# A nanobody against a DUF2188 protein, mutation by mutation

Let's begin with the surface the nanobody covers: a patch of β-strands and adjoining loops, where histidines and aromatic rings sit among acidic side chains. It belongs to a DUF2188 domain-containing protein from Amycolatopsis, and our sequence may be just one domain of it. The structures and binding effects we will discuss all come from computation, and none has been measured.

Here is the target: MAEGDVHTYYEDGLWKNRVEGGRRASNTSPRRVDAVLAGRQIARKRRVGHFVHTPEGEVETERDFRPRRTER

And here is the starting nanobody: QVQLVESGGGLVQAGDSLTLSCAASGRTFSIKILGWFRQHPGKEREFVASIFVGIGLKYYADSVKGRFTISRDDVKNMVYLQMNSLKPEDTAVYYCAAAVRHGGSLRPENYDYWGQGTQVTVSS

Predicted starting complex, target first:
Amino acid sequence: MAEGDVHTYYEDGLWKNRVEGGRRASNTSPRRVDAVLAGRQIARKRRVGHFVHTPEGEVETERDFRPRRTER
Amino acid sequence: QVQLVESGGGLVQAGDSLTLSCAASGRTFSIKILGWFRQHPGKEREFVASIFVGIGLKYYADSVKGRFTISRDDVKNMVYLQMNSLKPEDTAVYYCAAAVRHGGSLRPENYDYWGQGTQVTVSS
Repeated sequence: MAEGDVHTYYEDGLWKNRVEGGRRASNTSPRRVDAVLAGRQIARKRRVGHFVHTPEGEVETERDFRPRRTER
Repeated sequence: QVQLVESGGGLVQAGDSLTLSCAASGRTFSIKILGWFRQHPGKEREFVASIFVGIGLKYYADSVKGRFTISRDDVKNMVYLQMNSLKPEDTAVYYCAAAVRHGGSLRPENYDYWGQGTQVTVSS
């Protein structure tokens, strides 16, 4: 059973975290750095990837906490 | 393997609306990002819109913001591009694309599967 990856993104003036498959943001912050740190902790606990979006849609892997068998 | 088939293109007049559809089949559970790109004659494919499947987040090129809407029907494995207030500059071949890994959604090279394209022509 694969856990969903965590995304940190900008929407409606706030930085938000959402887990894939979830309906709502897990948390929000007006500051990017705080949202990124929160998203990283969620991804670490869930052992999944963490992806940070720019407001324009560029994406990078912040950290990948997935077990070795998962390529990314 | 994922297969994508676009439909809904055609000839319309400036100011008209048009909806493009993209039917996905095969291993659709693996799709992370669905996108629409377009290609003007002699130009490279350019980004139009994208949707991240697992979180529903959407991105749009500046040139189409407010006029185009991407949407998805999970049950039917369909992705749509609603195009309103069409301009002659929107004339292009439109491609549906799917990525099976996360990455930037704006770049064609991040997409693993592509449809054959559907022509949209907007006359003045």

Numbering runs sequentially along each chain, without an antibody scheme. The nanobody's CDR2 loop starts out against target His7, Tyr9, Arg18, Glu20, Gly21 and His53. Its CDR3 reaches target Asp5, His7, Glu20, Phe51 and the stretch from Glu56 to Val59. In each round, a script mutates the running best, initially this starting nanobody, and we compare the two.

## Round 1: p.Gly54His and p.Gly104Tyr

In CDR2, Gly54 makes a backbone hydrogen bond with target Gly21. In CDR3, Gly104 only grazes target Gly57, Glu58 and Val59. We give both a ring.

Predicted affinity falls. His54 lies against target Glu20 and Tyr104 against target Glu58, but the bond to Gly21 is gone, perhaps costing more than the new packing returns.

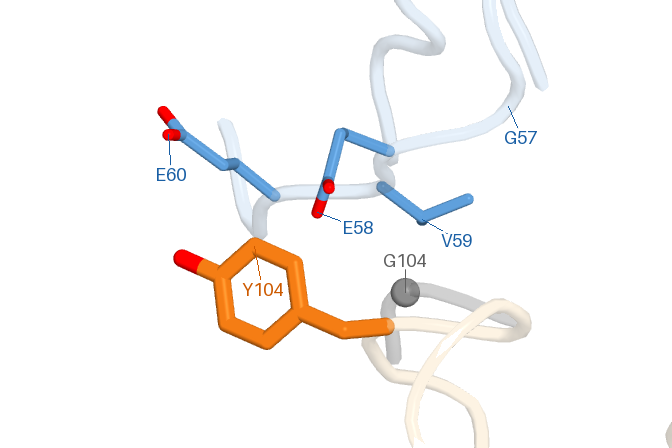
Here is p.Gly104Tyr beside target Gly57 to Glu60, with the old side chain gray, the new one orange and target residues blue, as in every close-up. Here and below, any dashes link polar atoms that lie close in one sampled model; a bond that most other predictions lack is treated as absent in the text.

## Round 2: p.Ile55Val, p.Tyr59Gln and p.Gly103Phe

CDR2's Ile55 rests on target His7, Arg18 and Glu20, and its backbone bonds to Arg18. Tyr59, also in CDR2, hydrogen-bonds to target His53 and packs against His53, Glu56 and Gly57. CDR3's Gly103 skims target Val59.

The combination is predicted to be harmful. Val55 keeps isoleucine's contacts, and Phe103 reaches target Val59, Thr61 and Glu62. Gln59, however, retains only target Gly57, which makes the missing tyrosine our main suspect.

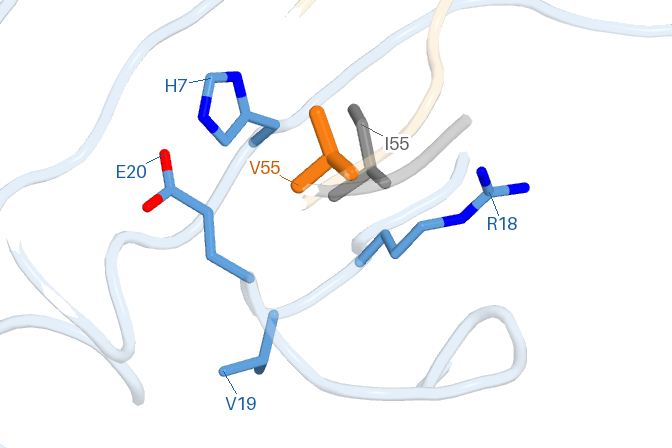
This is p.Ile55Val with target His7, Arg18, Val19 and Glu20.

## Round 3: p.Leu57Gly and p.Tyr59Thr

Now we shrink two CDR2 residues: Leu57, which lies on target Tyr9 and His53, and Tyr59, the other partner of His53.

Predicted binding is greatly reduced, and no reliable pose emerges. Presumably glycine and threonine leave too little side chain to cover this part of the target.

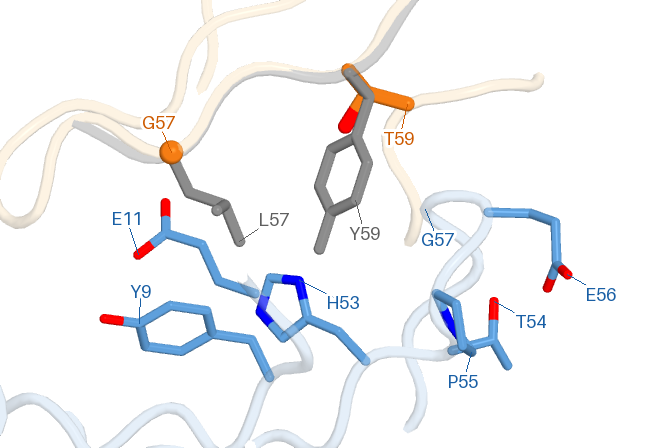
We see p.Tyr59Thr and p.Leu57Gly laid onto the earlier pose, near target Tyr9, Glu11 and His53 to Gly57.

## Round 4: p.Phe52Gln, p.His102Tyr and p.Gly104Ile

CDR2's Phe52 packs against target His53 and Val59. CDR3's His102 sits among target Asp5, His7, Glu20 and Phe51, hydrogen-bonding to Glu20. Gly104 hardly meets the target.

The predicted effect is strongly negative. The model cannot place this nanobody with confidence, so we can only guess whether the lost ring at 52 or the added bulk in CDR3 is responsible.

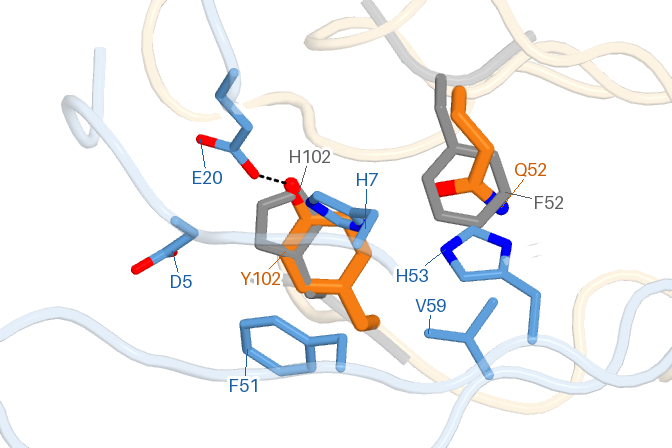
Around p.His102Tyr and p.Phe52Gln are target Asp5, His7, Glu20, Phe51, His53 and Val59.

## Round 5: p.Gly54Leu

We return to Gly54 and its backbone bond with target Gly21, this time changing nothing else.

Predicted affinity rises, and this becomes the running best. Leu54 keeps the bond and adds packing on target Glu20. Glutamate has nonpolar carbons beneath its charged tip, and leucine plausibly covers them.

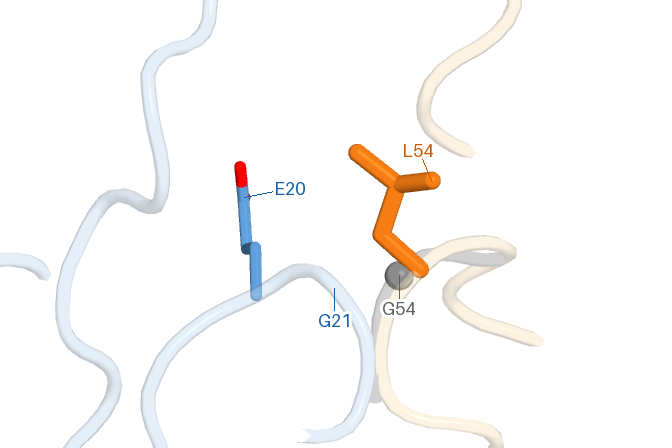
Here p.Gly54Leu appears with target Glu20 and Gly21.

## Round 6: p.Leu54Asn

Next, that leucine, which touches target Glu20 and Gly21, gives way to a polar residue of similar size.

This is predicted to be deleterious, so leucine stays. Asn54 has the same partners, so the contacts alone don't explain the loss. Possibly its amide gives up water without gaining a hydrogen bond in return.

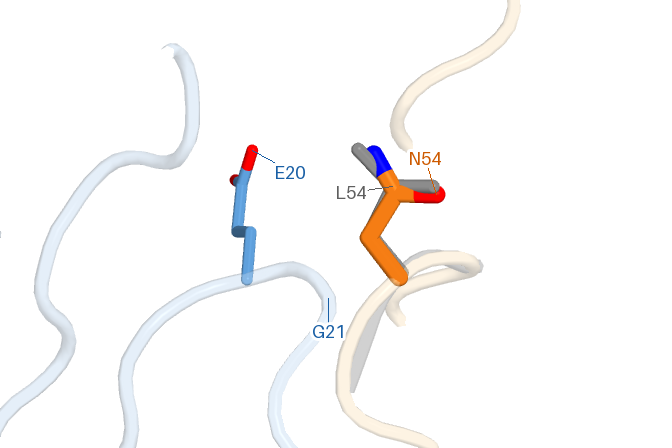
This view shows p.Leu54Asn beside target Glu20 and Gly21.

## Round 7: p.Phe52Tyr and p.Leu106Ala

Phe52, against target His53 and Val59, gains a hydroxyl. CDR3's Leu106, which spans target Glu56, Gly57 and Glu58, is cut back to a methyl.

Predicted binding is reduced. Tyr52 keeps only target His53, and Ala106 just brushes target Glu58. Both sites lose packing, and either could account for the result.

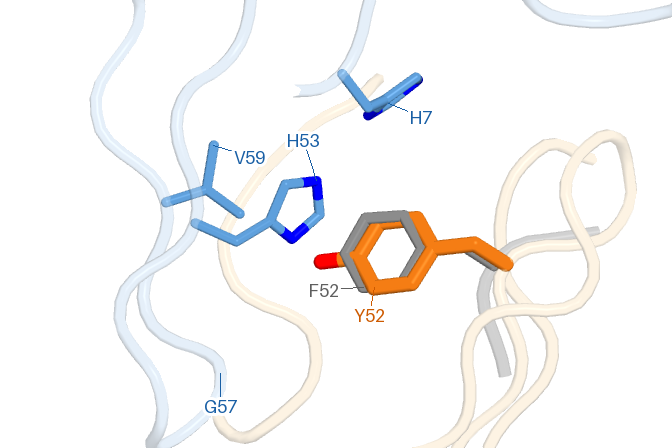
Target His7, His53, Gly57 and Val59 surround p.Phe52Tyr.

## Round 8: p.Tyr59Phe and p.Arg107Val

Tyr59 bonds to target His53 and now packs on Pro55 as well as His53, Glu56 and Gly57. CDR3's Arg107 forms a salt bridge with target Glu58.

Here predicted affinity falls sharply. Phe59 preserves the packing but lacks the hydroxyl for the bond, and Val107 finds no stable partner. Nanobody Phe52 and His102 also lose some packing. Removing both polar links probably explains the drop.

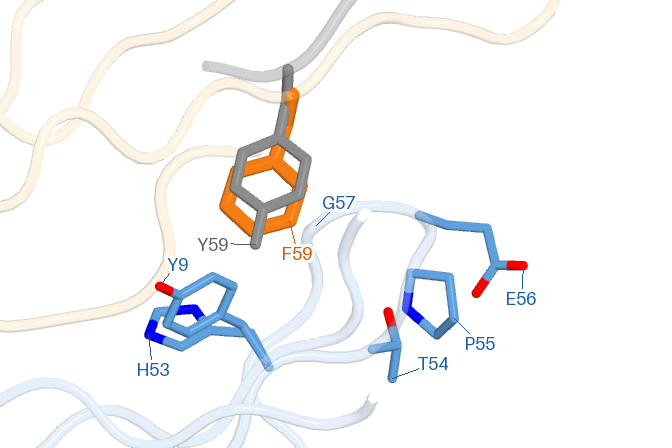
We see p.Tyr59Phe with target Tyr9 and His53 to Gly57.

## Round 9: p.Leu54Ser, p.Gly103Ser and p.Leu106Phe

Recall that Leu54 meets target Glu20 and Gly21, Gly103 grazes target Val59, and Leu106 covers target Glu56 to Glu58.

Together, these mutations are predicted to be very harmful. Ser54 still touches target Glu20 but loses the Gly21 bond, Phe106 lets go of target Glu56, and Ser103 remains peripheral. The two leucines are the likelier losses.

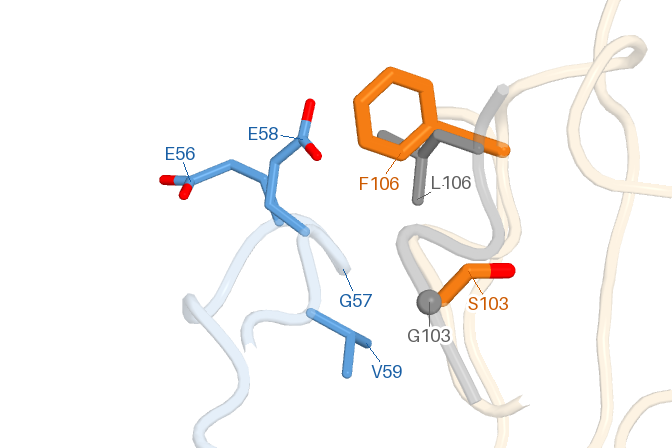
Shown are p.Leu106Phe and p.Gly103Ser along target Glu56 to Val59.

## Round 10: p.His102Asn and p.Asn110Tyr

In the running best, His102 packs on target His7 and Phe51 and bonds to target Glu20. Asn110, further along CDR3, has no lasting contact.

Predicted binding is improved, and we carry both mutations forward. Asn102 keeps those contacts and adds a hydrogen bond to target Asp5, while Tyr110 stays clear. Elsewhere, CDR1's Lys32 gains a salt bridge with target Glu20, and nanobody Phe52 reaches target His7. A compact amide may suit this acidic corner, though we cannot exclude an indirect contribution from Tyr110.

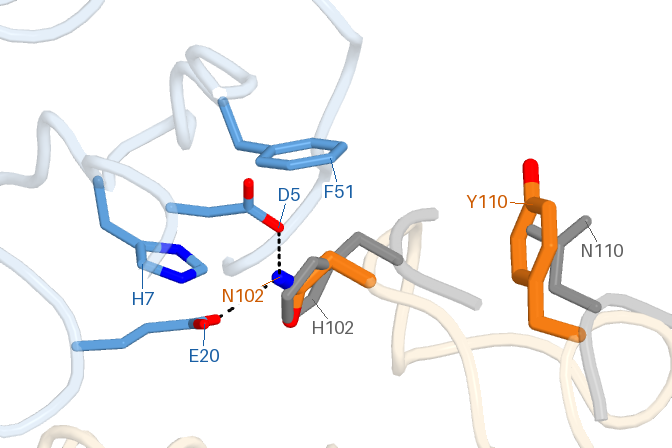
Here are p.His102Asn and p.Asn110Tyr, with target Asp5, His7, Glu20 and Phe51.

## Round 11: p.Ile55Asn, p.Leu57Thr and p.Asn102Trp

Ile55 covers target His7, Arg18 and Glu20, and Leu57 covers target Tyr9 and His53. Asn102 bonds to target Asp5 and Glu20.

The trio is predicted to be severely deleterious, and leaves no trustworthy pose. We may be stripping nonpolar surface from CDR2, crowding position 102, or both.

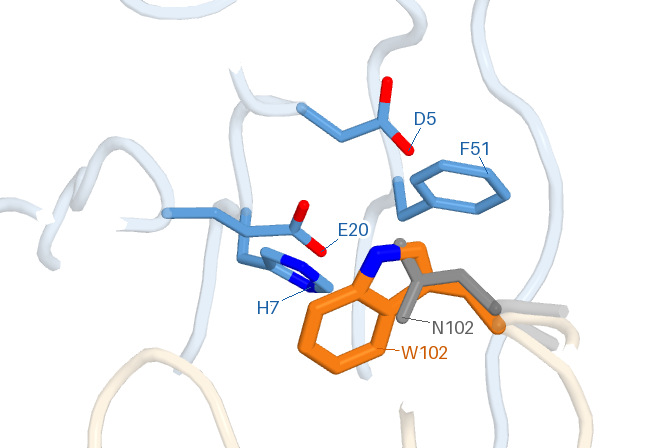
Laid onto the earlier pose, p.Asn102Trp appears with target Asp5, His7, Glu20 and Phe51.

## Round 12: p.Gly103Arg

Gly103, at this point in faint contact with target Phe51 and Val59, receives a long, positive side chain.

The mutation is predicted to be neutral, and the running best stands. Arg103 merely skims target Val59, which may be why it matters little. Nanobody Tyr110 gains a hydrogen bond to target Glu58, without evident benefit.

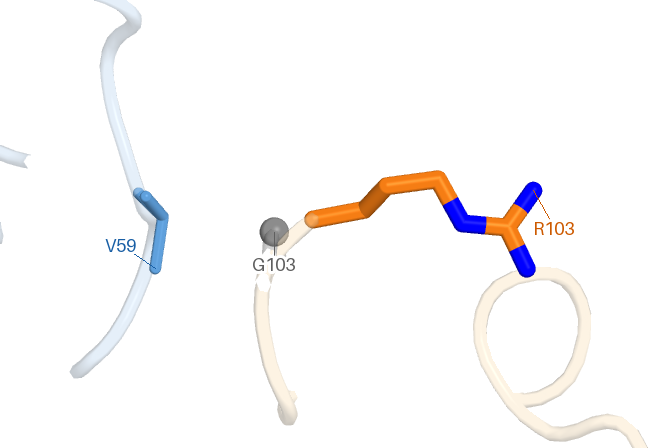
This is p.Gly103Arg beside target Val59.

## Round 13: p.Phe52Trp, p.Leu57Val and p.Gly103Arg

We replace the peripheral Gly103 again, along with Phe52, on target His7 and His53, and Leu57, on target Tyr9 and His53.

The predicted effect is positive, and all three enter the running best. Trp52 keeps both histidines, while Val57 holds only Tyr9 and Arg103 stays marginal. Nanobody Ile55 gains target Tyr9, Tyr59 picks up target Pro55 again, and Ser105 gains a backbone bond with target Gly57. Since arginine alone changed little, the CDR2 pair probably matters, perhaps because a smaller neighbor accommodates the larger ring.

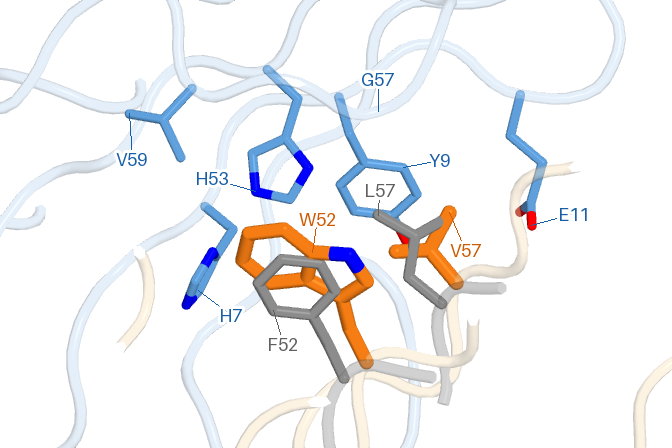
We see p.Phe52Trp and p.Leu57Val among target His7, Tyr9, Glu11, His53, Gly57 and Val59.

## Round 14: p.Asn102Ser

Asn102 now bonds to target Glu20 and packs on target Phe51. We shorten it to serine.

Predicted binding is essentially unchanged, and we keep asparagine. Ser102 retains Phe51 but loses the Glu20 bond. Nanobody Ser105 also loses a bond to target Glu58, while Trp52 gains target Val59. Small size may therefore count for more at 102 than that particular bond.

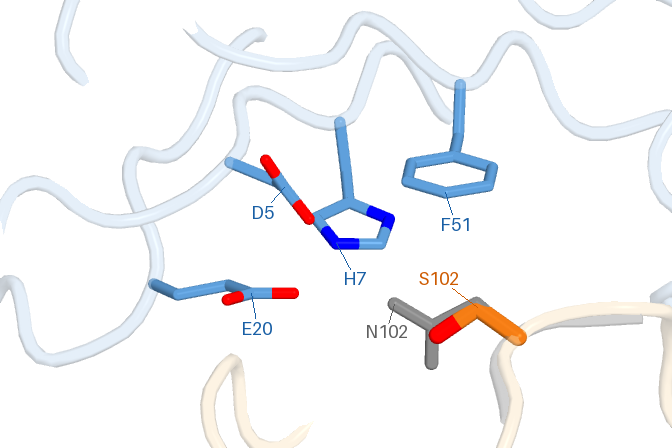
Here p.Asn102Ser sits with target Asp5, His7, Glu20 and Phe51.

## Round 15: p.Leu54Val and p.Tyr59Phe

Both residues combine packing with a hydrogen bond: Leu54 at target Glu20 and Gly21, and Tyr59 at target His53 and Pro55 to Gly57.

Predicted affinity falls steeply. Val54 still touches Glu20 but loses the Gly21 bond, Phe59 loses His53 altogether, and neighboring contacts shift. As in round 8, a large loss accompanies removal of the hydroxyl, although neither round isolates it.

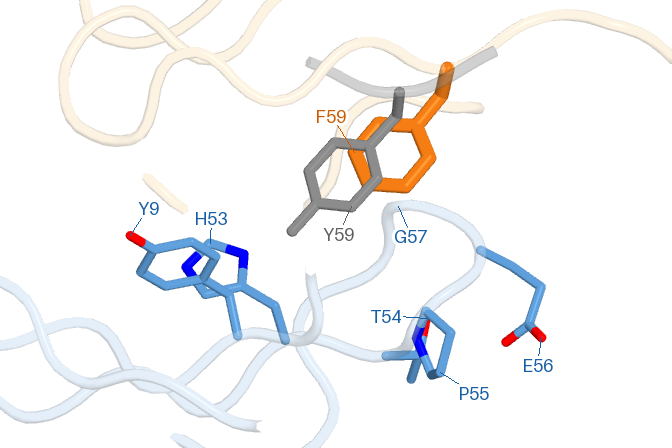
This view shows p.Tyr59Phe near target Tyr9 and His53 to Gly57.

## Round 16: p.Leu54Gly, p.Asn102Leu and p.Arg107Ile

Leu54 lies on target Glu20 and bonds to Gly21, and Asn102 meets target Glu20 and Phe51. Arg107 by now only grazes target Glu58.

The set is predicted to be harmful. Gly54 keeps its backbone bond, Leu102 keeps Phe51 and Ile107 remains marginal. Target Glu20, though, loses its contacts with nanobody positions 54 and 102 and its salt bridge with Lys32, a plausible cause. Nanobody Tyr110 also loses its bond to target Glu58.

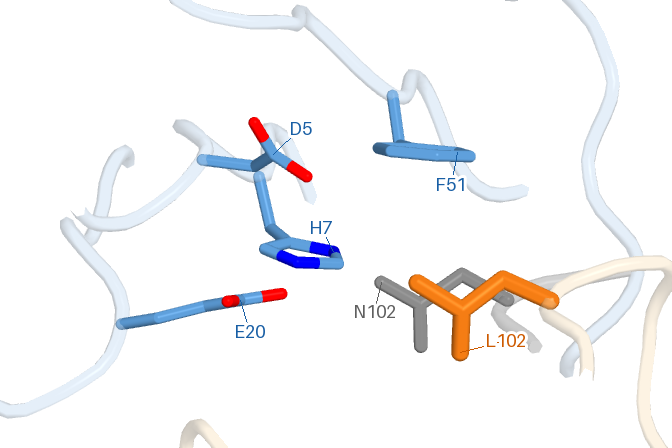
Shown is p.Asn102Leu with target Asp5, His7, Glu20 and Phe51.

## The resulting nanobody

The overall best comes from round 13: QVQLVESGGGLVQAGDSLTLSCAASGRTFSIKILGWFRQHPGKEREFVASIWVLIGVKYYADSVKGRFTISRDDVKNMVYLQMNSLKPEDTAVYYCAAAVRNRGSLRPEYYDYWGQGTQVTVSS

It carries p.Phe52Trp, p.Gly54Leu, p.Leu57Val, p.His102Asn, p.Gly103Arg and p.Asn110Tyr. Its modelled interface is confident, and its predicted binding is greatly improved over the start.

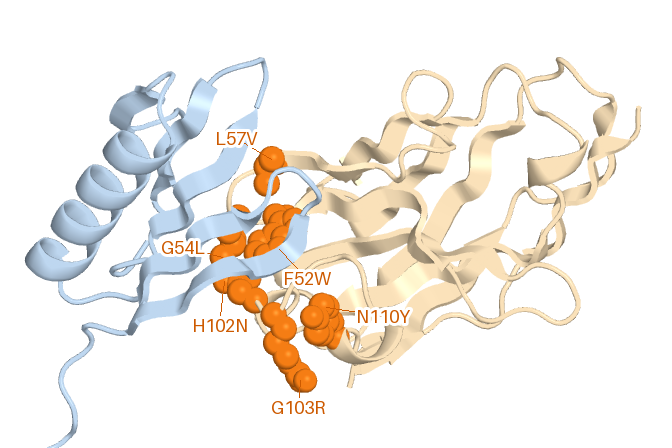
The whole final complex has the target pale blue, the nanobody pale orange and the side chains that differ from the start as orange spheres.

## What this target wants

In CDR2, the predictions favor nonpolar cover secured by hydrogen bonds. That means a large aromatic at 52 against target His7 and His53, and aliphatic residues at 55 and 57 around target Tyr9. It also means leucine at 54, covering target Glu20 while bonding to Gly21, and tyrosine at 59, bonding to target His53.

Target Glu20 also takes a salt bridge from nanobody Lys32, and a small polar residue at 102 suits the site beside it. Along target Gly57 and Glu58, the modelled interface uses hydrogen bonds and packing from nanobody Ser105, Leu106 and Tyr110. Position 103 tolerates glycine or arginine.

The predictions disfavor asparagine at 54. With less certainty, because these mutations came in groups, they also argue against replacing Tyr59 or Leu106, stripping nonpolar side chains from CDR2, and putting bulky residues at 102 or 104.